# Designing a minibinder for UPF0297 protein lp_2275

The target is UPF0297 protein lp_2275.

Target sequence: MSSLDKTMYFDFDNDSVKDVHDTLTTVYEALQEKGYNPINQIVGYLLSGDPAYIPRLKDARNLIRKHQRDEIIEELVKSYLKADKDVDA

Starting binder sequence: SFREVMRILTEVVNLLLAGRDGEAERKLEELERAIENLSGGEIDEADDILIDLTPEVGRNFPRDDPLAREVRRAFSEIADAIDAYDAAQ

The two are predicted to dock like this:
């Protein structure tokens, strides 16, 4: 039972983390270039689902919308916990 | 035009922030009609204004505030309209 669950999620975890990282990096840079506080705008988007928090510059709005918000949050939690140690390995 | 839509949206937000809810609500009706009749460009300027206004409502009103919720819905509609116009180019 546990190995089936582990197998079902394995391939998606690594790809999702890299895809979310690239998206958030681009979104952060676009917000910064426009003179906004990037963290406030990204958090606002994640909490509300309102795409109007994210600018079009660098295609950022389209990039962030390609992910489900719960997928972004999940990958952020994984990435934060991975920074202390490699718990997903 | 997007310029007209953004002028009306700015008025809605200013009225909402000033606590003039009845006026904001009536101006929202005007906004919805302007969105319905959208044509033409200047989407970069419109997007800048949109991104400026969105956190003002998110920061100053609880998510369940009924009028603020309608205004946030308009933000999302305008973001979608801008993106649709851009994709059609």
């Amino acid at each position: 039972m546990s190995s089936l669950d582990k197998t079902m999620y394995f391939d998606f975890d690594n790809d999702s983390v890299k895809d979310v990282h690239d998206t958030l990096t681009t979104v952060y840079e676009a917000l910064q270039e426009k003179g906004y506080n990037p963290i406030n705008q990204i958090v606002g988007y994640l909490l509300s689902g309102d795409p109007a928090y994210i600018p079009r510059l660098k295609d950022a709005r389209n990039l962030i919308r390609k992910h489900q918000r719960d997928e972004i949050i999940e990958e952020l939690v994984k990435s934060y916990l991975k920074a202390d140690k490699d718990v997903d390995a | 035009s997007f310029r007209e839509v953004m002028r009306i949206l700015t008025e809605v937000v200013n009225l909402l922030l000033a606590g003039r809810d009845g006026e904001a609500e009536r101006k929202l009706e005007e906004l919805e009609r302007a969105i319905e009749n959208l044509s033409g460009g200047e989407i970069d300027e419109a997007d800048d204004i949109l991104i400026d206004l969105t956190p003002e409502v998110g920061r100053n009103f609880p998510r369940d505030d009924p009028l603020a919720r309608e205004v946030r819905r308009a933000f999302s509609e305008i973001a979608d309209a801008i993106d649709a116009y851009d994709a059609a180019q």

All structures and binding effects here are computed predictions that await experimental testing.

## Design 1

Problem: Does changing binder Ile82 to Tyr favour binding or disfavour it?

Solution: It strongly disfavours predicted binding. Ile82, in helix 4, rests against target Arg56, whereas the tyrosine variant has no reliably modelled complex. The larger ring may not fit there. The starting design remains the incumbent.

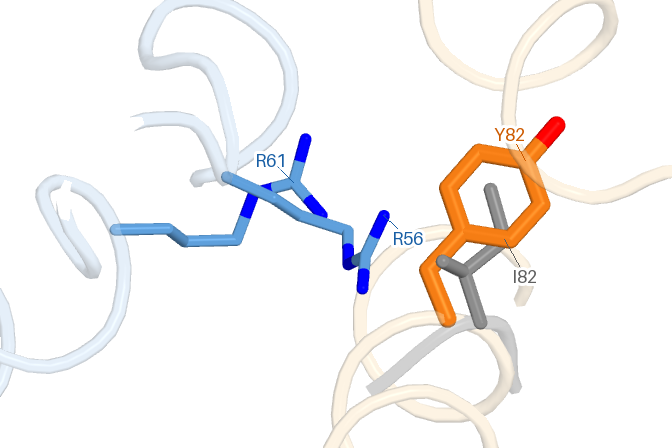
Ile82 to Tyr, overlaid on the earlier pose, with the old side chain gray, the new one orange, and target Arg56 and Arg61 blue. These views use one predicted model apiece and draw its polar contacts as dashes; a bond that most other predictions lack is treated as absent in the text.

## Design 2

Problem: Would one anticipate weaker predicted binding than the incumbent's after changing Glu42 to Asp, Ile51 to Val and Arg63 to Met?

Solution: No; far better binding is predicted, and all three changes carry forward. In helix 3, Val51 keeps isoleucine's contacts with target Tyr36 and Pro55 but gives up Ala52, Tyr53 and Ile54. Loop residue 63 trades a hydrogen bond to the backbone of target Leu47 for packing against Leu47 and Ser48, which plausibly suits a nonpolar chain. Residue 42 makes no lasting contact either way. Elsewhere, binder Asp83 gains a salt bridge to target Arg56. No single change can take the credit.

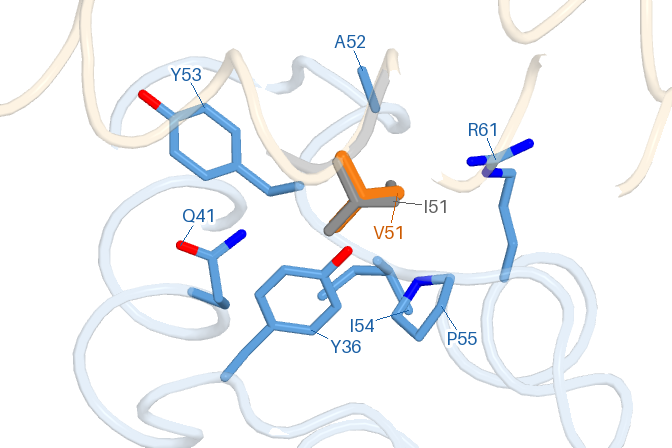
Ile51 to Val, beside target Tyr36, Ala52, Tyr53 and Pro55.

## Design 3

Problem: Is binding lower or higher after changing Asp65 to Phe and Ile82 to Met?

Solution: Lower, by prediction. Loop residue 65 has no steady target contact in either form, and Met82 still lies against target Arg56. Binder Asp83, however, exchanges its salt bridge with target Arg56 for one with Arg65, and binder Ala79 leaves target Ala52, suggesting that helix 4 sits less favourably.

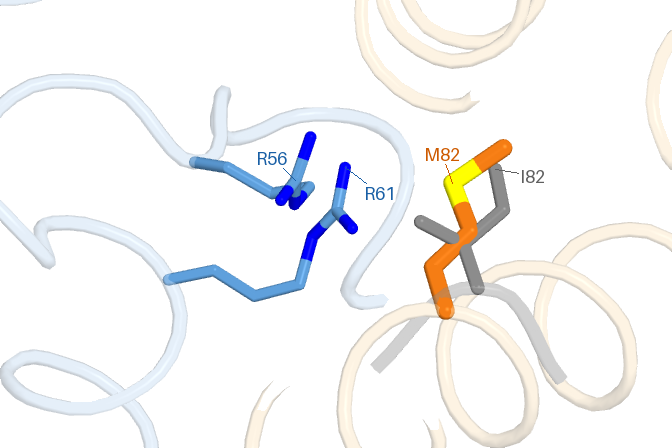
Ile82 to Met, beside target Arg56 and Arg61.

## Design 4

Problem: Does changing Val51 to Asp and Ala79 to Glu favour binding or disfavour it?

Solution: It greatly disfavours modelled binding, leaving no dependable placement. In the incumbent, Val51 touches target Tyr36 and Pro55, while Ala79 in helix 4 touches target Pro51 and Ala52. Burying charges against these largely nonpolar surfaces is probably costly.

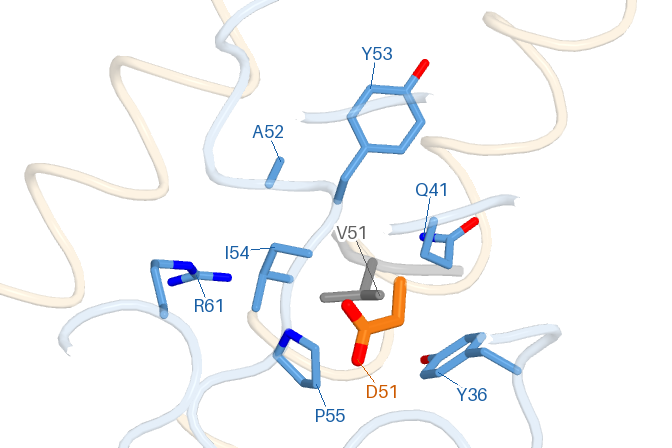
Val51 to Asp, overlaid on the earlier pose near target Tyr36 and Pro55.

## Design 5

Problem: Would a design with Asp47 to Trp and Asp86 to Glu be expected to bind less well than the incumbent?

Solution: Yes, much weaker binding is expected, and the complex becomes uncertain. Asp47, in helix 3, hydrogen-bonds to the backbone of target Arg56 and pairs with Arg61; Asp86, in helix 4, pairs with target Arg56. Glutamate keeps its charge, so the bulky, neutral tryptophan is the likelier cause, though it is not tested alone.

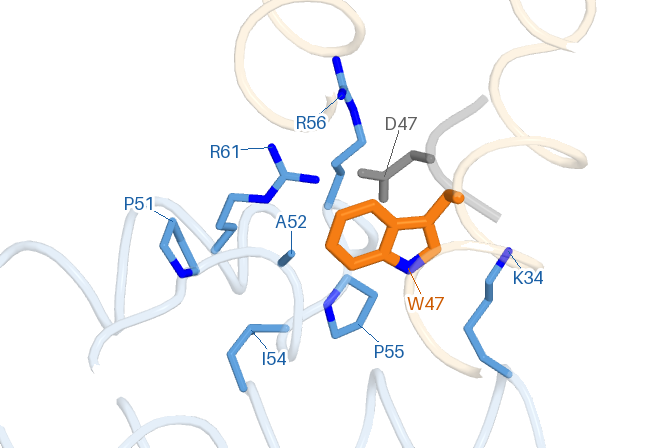
Asp47 to Trp, beside target Pro55, Arg56 and Arg61.

## Design 6

Problem: Is binding lower or higher after changing Ile43 to Gly and Asp48 to Trp?

Solution: Predicted binding is far lower. In helix 3, Gly43 loses isoleucine's contact with target Arg56. Trp48 spreads over target Lys34, Tyr36, Pro55 and Leu57, but sacrifices the salt bridge to Lys34 and a backbone hydrogen bond to Tyr36. Binder Asp44 also loses its pairing with target Arg56. The added packing apparently cannot repay these losses, and glycine may loosen the helix.

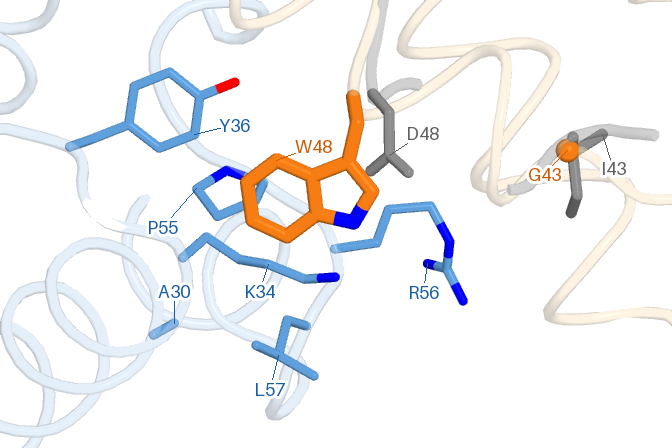
Asp48 to Trp and Ile43 to Gly, beside target Lys34, Tyr36 and Arg56.

## Design 7

Problem: Does changing Asp47 to Tyr, Asp48 to Phe and Ile82 to Gln favour binding or disfavour it?

Solution: It heavily disfavours computed binding, and no trustworthy complex emerges. Aromatic rings cannot replace the aspartates' salt bridges to target Arg61 and Lys34, and glutamine may cover target Arg56 less well than isoleucine. Their separate effects are unknown.

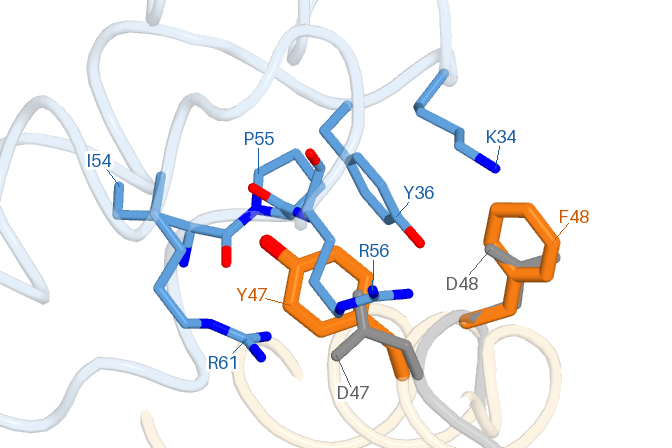
Asp47 to Tyr and Asp48 to Phe, overlaid on the earlier pose near target Lys34, Arg56 and Arg61.

## Design 8

Problem: Would weaker binding be expected after changing Val51 to Leu and Phe75 to Met?

Solution: Yes, weaker binding is predicted. Leu51 retains target Tyr36 and Pro55 and adds Lys34 and Ile54. In helix 4, Met75 only grazes target Asp50 and Ala52, where phenylalanine sits against Ala52. Crowding at 51 or looser packing at 75 could be responsible.

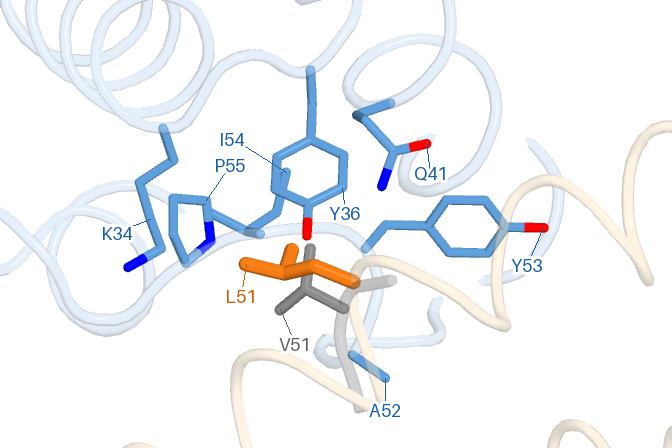
Val51 to Leu, beside target Lys34, Tyr36, Ile54 and Pro55.

## Design 9

Problem: Is binding lower or higher after changing binder Pro55 to Arg?

Solution: Higher, by prediction, and this becomes the incumbent. The proline in helix 3 only brushes target Gln41, whereas arginine lies against both Tyr36 and Gln41. Its reach probably helps, as may removing proline from a helix. The gain comes despite binder Thr54 losing a hydrogen bond to target Gln41 and binder Phe75 loosening from target Ala52.

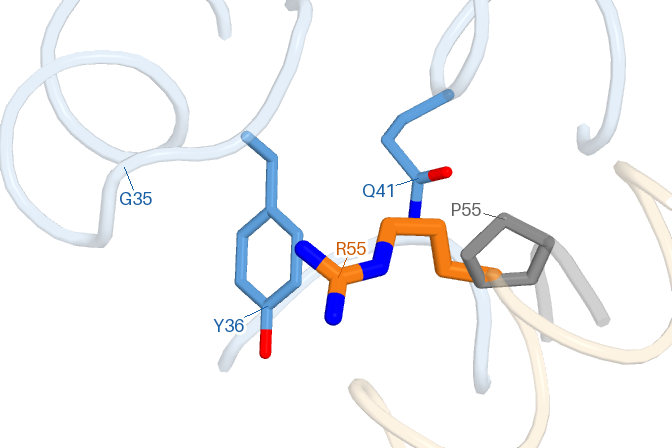
Binder Pro55 to Arg, beside target Gly35, Tyr36 and Gln41.

## Design 10

Problem: Does changing Ala79 to Ser and Asp80 to Gln favour binding or disfavour it?

Solution: It sharply disfavours predicted binding, and the binder cannot be placed with confidence. In the incumbent's helix 4, Ala79 meets target Ala52 and Asp80 pairs with target Arg65. Adding a hydroxyl to a nonpolar contact, removing the charge, or both could explain the drop.

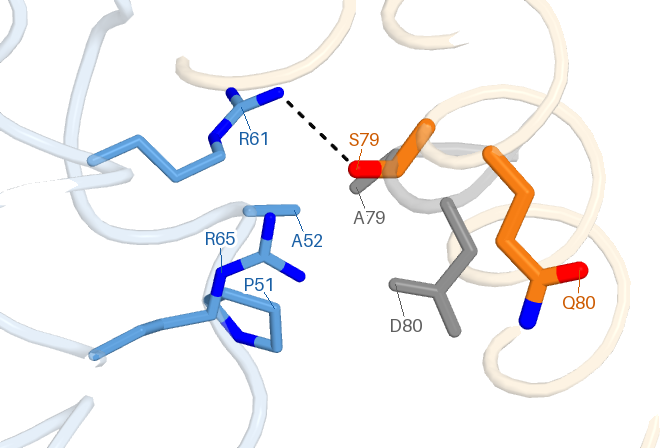
Ala79 to Ser and Asp80 to Gln, beside target Ala52 and Arg65.

## Design 11

Problem: Would one anticipate weaker modelled binding with Arg72 to Gln, Asp80 to Glu and Asp83 to Phe?

Solution: Yes, far weaker binding is expected, with no reliable bound arrangement. Along the incumbent's helix 4, Arg72 only skims the target, Asp80 pairs with target Arg65, and Asp83 bridges target Arg56, Arg61 and Arg65. Losing the acid within this arginine cluster is a plausible cause, although the other changes may contribute.

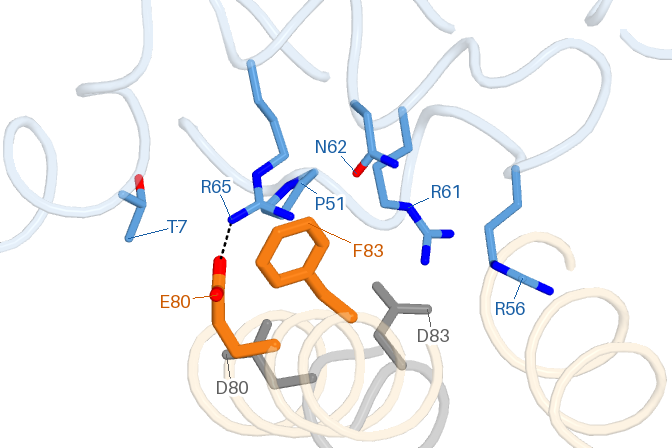
Asp83 to Phe and Asp80 to Glu, beside target Arg56, Arg61 and Arg65.

## Design 12

Problem: Is binding lower or higher after changing Asp47 to Tyr and Asp83 to Gln?

Solution: Computed binding is much lower, and the docking is uncertain. Both aspartates engage target Arg56 and Arg61, from different helices. Neutral replacements cannot form salt bridges, so they probably leave this positive patch poorly compensated.

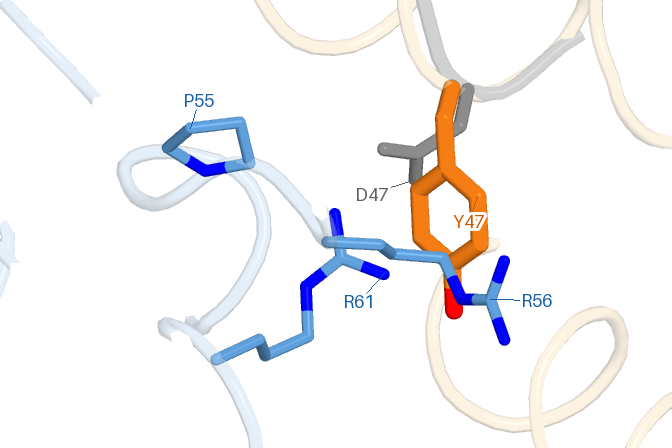
Asp47 to Tyr, overlaid on the earlier pose near target Pro55, Arg56 and Arg61.

## Design 13

Problem: Does changing Ile43 to Leu, Met63 to Ala and Asp80 to Glu favour binding or disfavour it?

Solution: It disfavours modelled binding. Residue 43 still grazes target Arg56, and Glu80 keeps the salt bridge to target Arg65. Ala63, however, loses methionine's packing against target Leu47 and Ser48, and binder Asp83 loses its bridge to target Arg56. Either loss may matter.

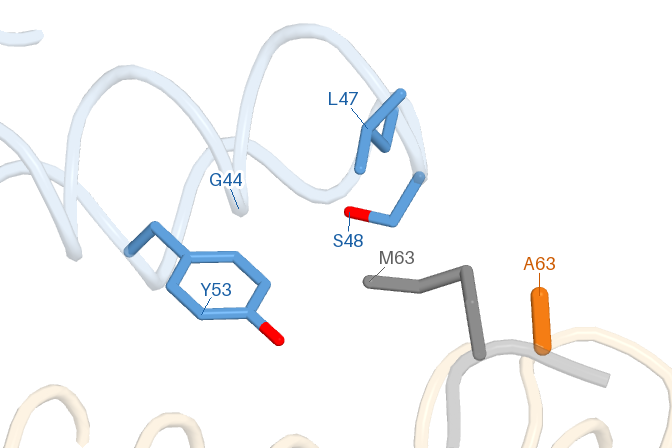
Met63 to Ala, beside target Leu47 and Ser48.

## Design 14

Problem: Would the Met63 to Leu variant be expected to bind less well than the incumbent?

Solution: No, comparable binding is predicted. Leucine covers target Leu47 and Ser48 as methionine does, suggesting that either sizeable nonpolar chain serves. The incumbent keeps Met63.

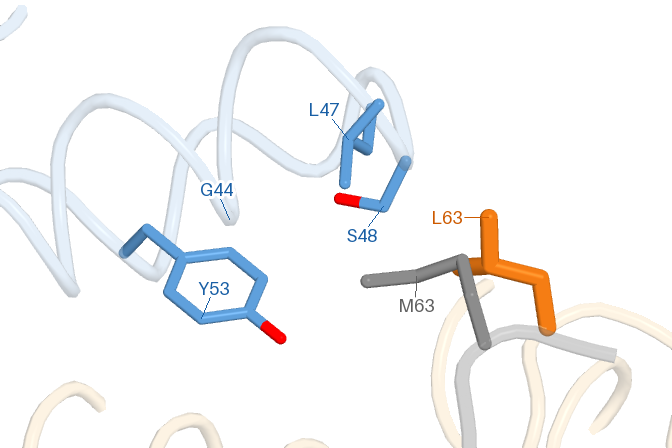
Met63 to Leu, beside target Gly44, Leu47 and Ser48.

## Design 15

Problem: Is binding lower or higher after changing Thr54 to Trp?

Solution: Predicted binding is far lower, with no convincing complex. Thr54, in helix 3, nestles against target Ala52 and Tyr53, where there is probably too little room for an indole ring.

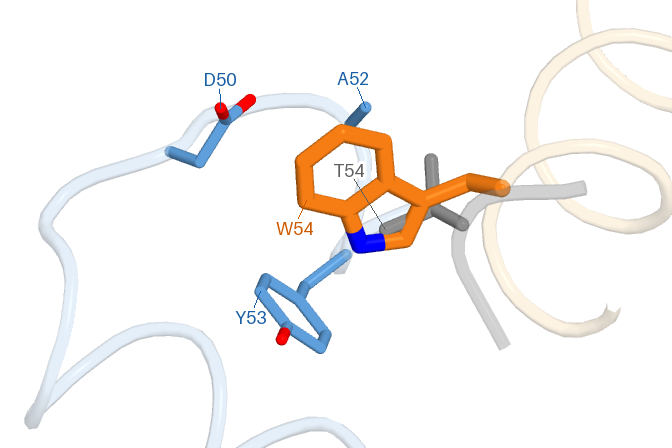
Thr54 to Trp, beside target Asp50, Ala52 and Tyr53.

## Design 16

Problem: Does changing Asp47 to Trp, Arg55 to Trp and Phe75 to Ser favour binding or disfavour it?

Solution: It strongly disfavours computed binding, leaving the binder's position unresolved. The changes remove the acid paired with target Arg61, the arginine lying against target Tyr36 and Gln41, and a ring lightly touching target Asp50 and Ala52. Every design with an aromatic residue at 47 fares badly, but always alongside other changes.

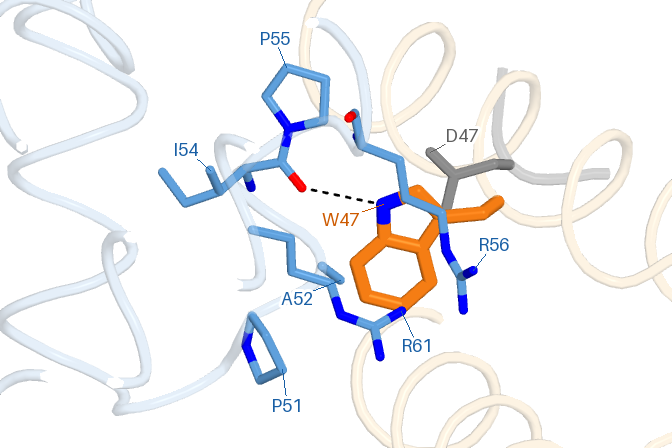
Asp47 to Trp, beside target Ile54, Arg56 and Arg61.

## Design 17

Problem: Would weaker binding be expected after changing Arg59 to Glu and Asp86 to Ala?

Solution: No; better binding is expected, and both changes are kept. Residue 59, in helix 3, has no persistent target contact before or after. Ala86 gives up a salt bridge to target Arg56 and now only brushes it. The contacts do not explain the gain.

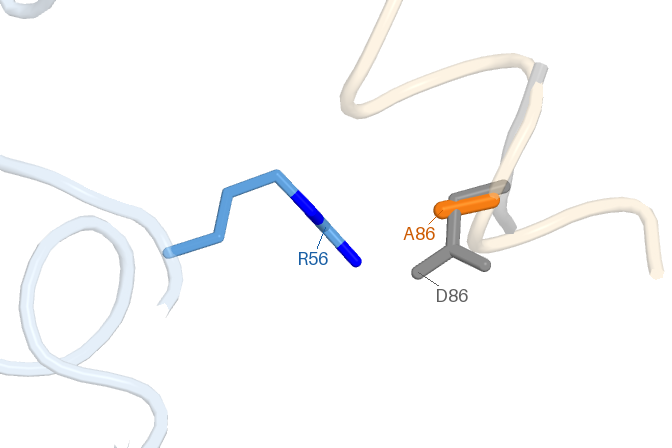
Asp86 to Ala, beside target Arg56.

## What the target wants

Design 17 is the best overall and is predicted to bind far better than the start. It carries Glu42 to Asp, Ile51 to Val, Pro55 to Arg, Arg59 to Glu, Arg63 to Met and Asp86 to Ala.

Final binder sequence: SFREVMRILTEVVNLLLAGRDGEAERKLEELERAIENLSGGDIDEADDILVDLTREVGENFPMDDPLAREVRRAFSEIADAIDAYAAAQ

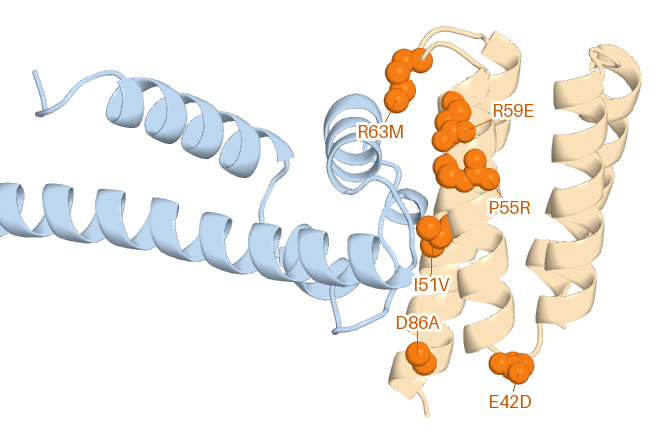
The final complex, with the target pale blue, the binder pale orange and side chains that differ from the start as orange spheres.

The predictions favour acids facing the target's basic residues: binder Asp47 against target Arg56 and Arg61, Asp48 against target Lys34, Asp80 against target Arg65, and Asp83 among all three arginines. This evidence comes from combined changes, and the acid at binder position 86 appears dispensable.

They also favour compact binder residues where packing is close: Val51 against target Tyr36 and Pro55, and Thr54 and Ala79 against target Ala52. Longer chains suit position 55, where arginine reaches target Tyr36 and Gln41, and position 63, where methionine or leucine covers target Leu47 and Ser48.

On the binder, the predictions discourage large rings at 54 or 82. Less directly, they argue against aromatic replacements for Asp47, Asp48 or Asp83, polar or charged residues at 51 or 79, and trimming residue 63 to alanine.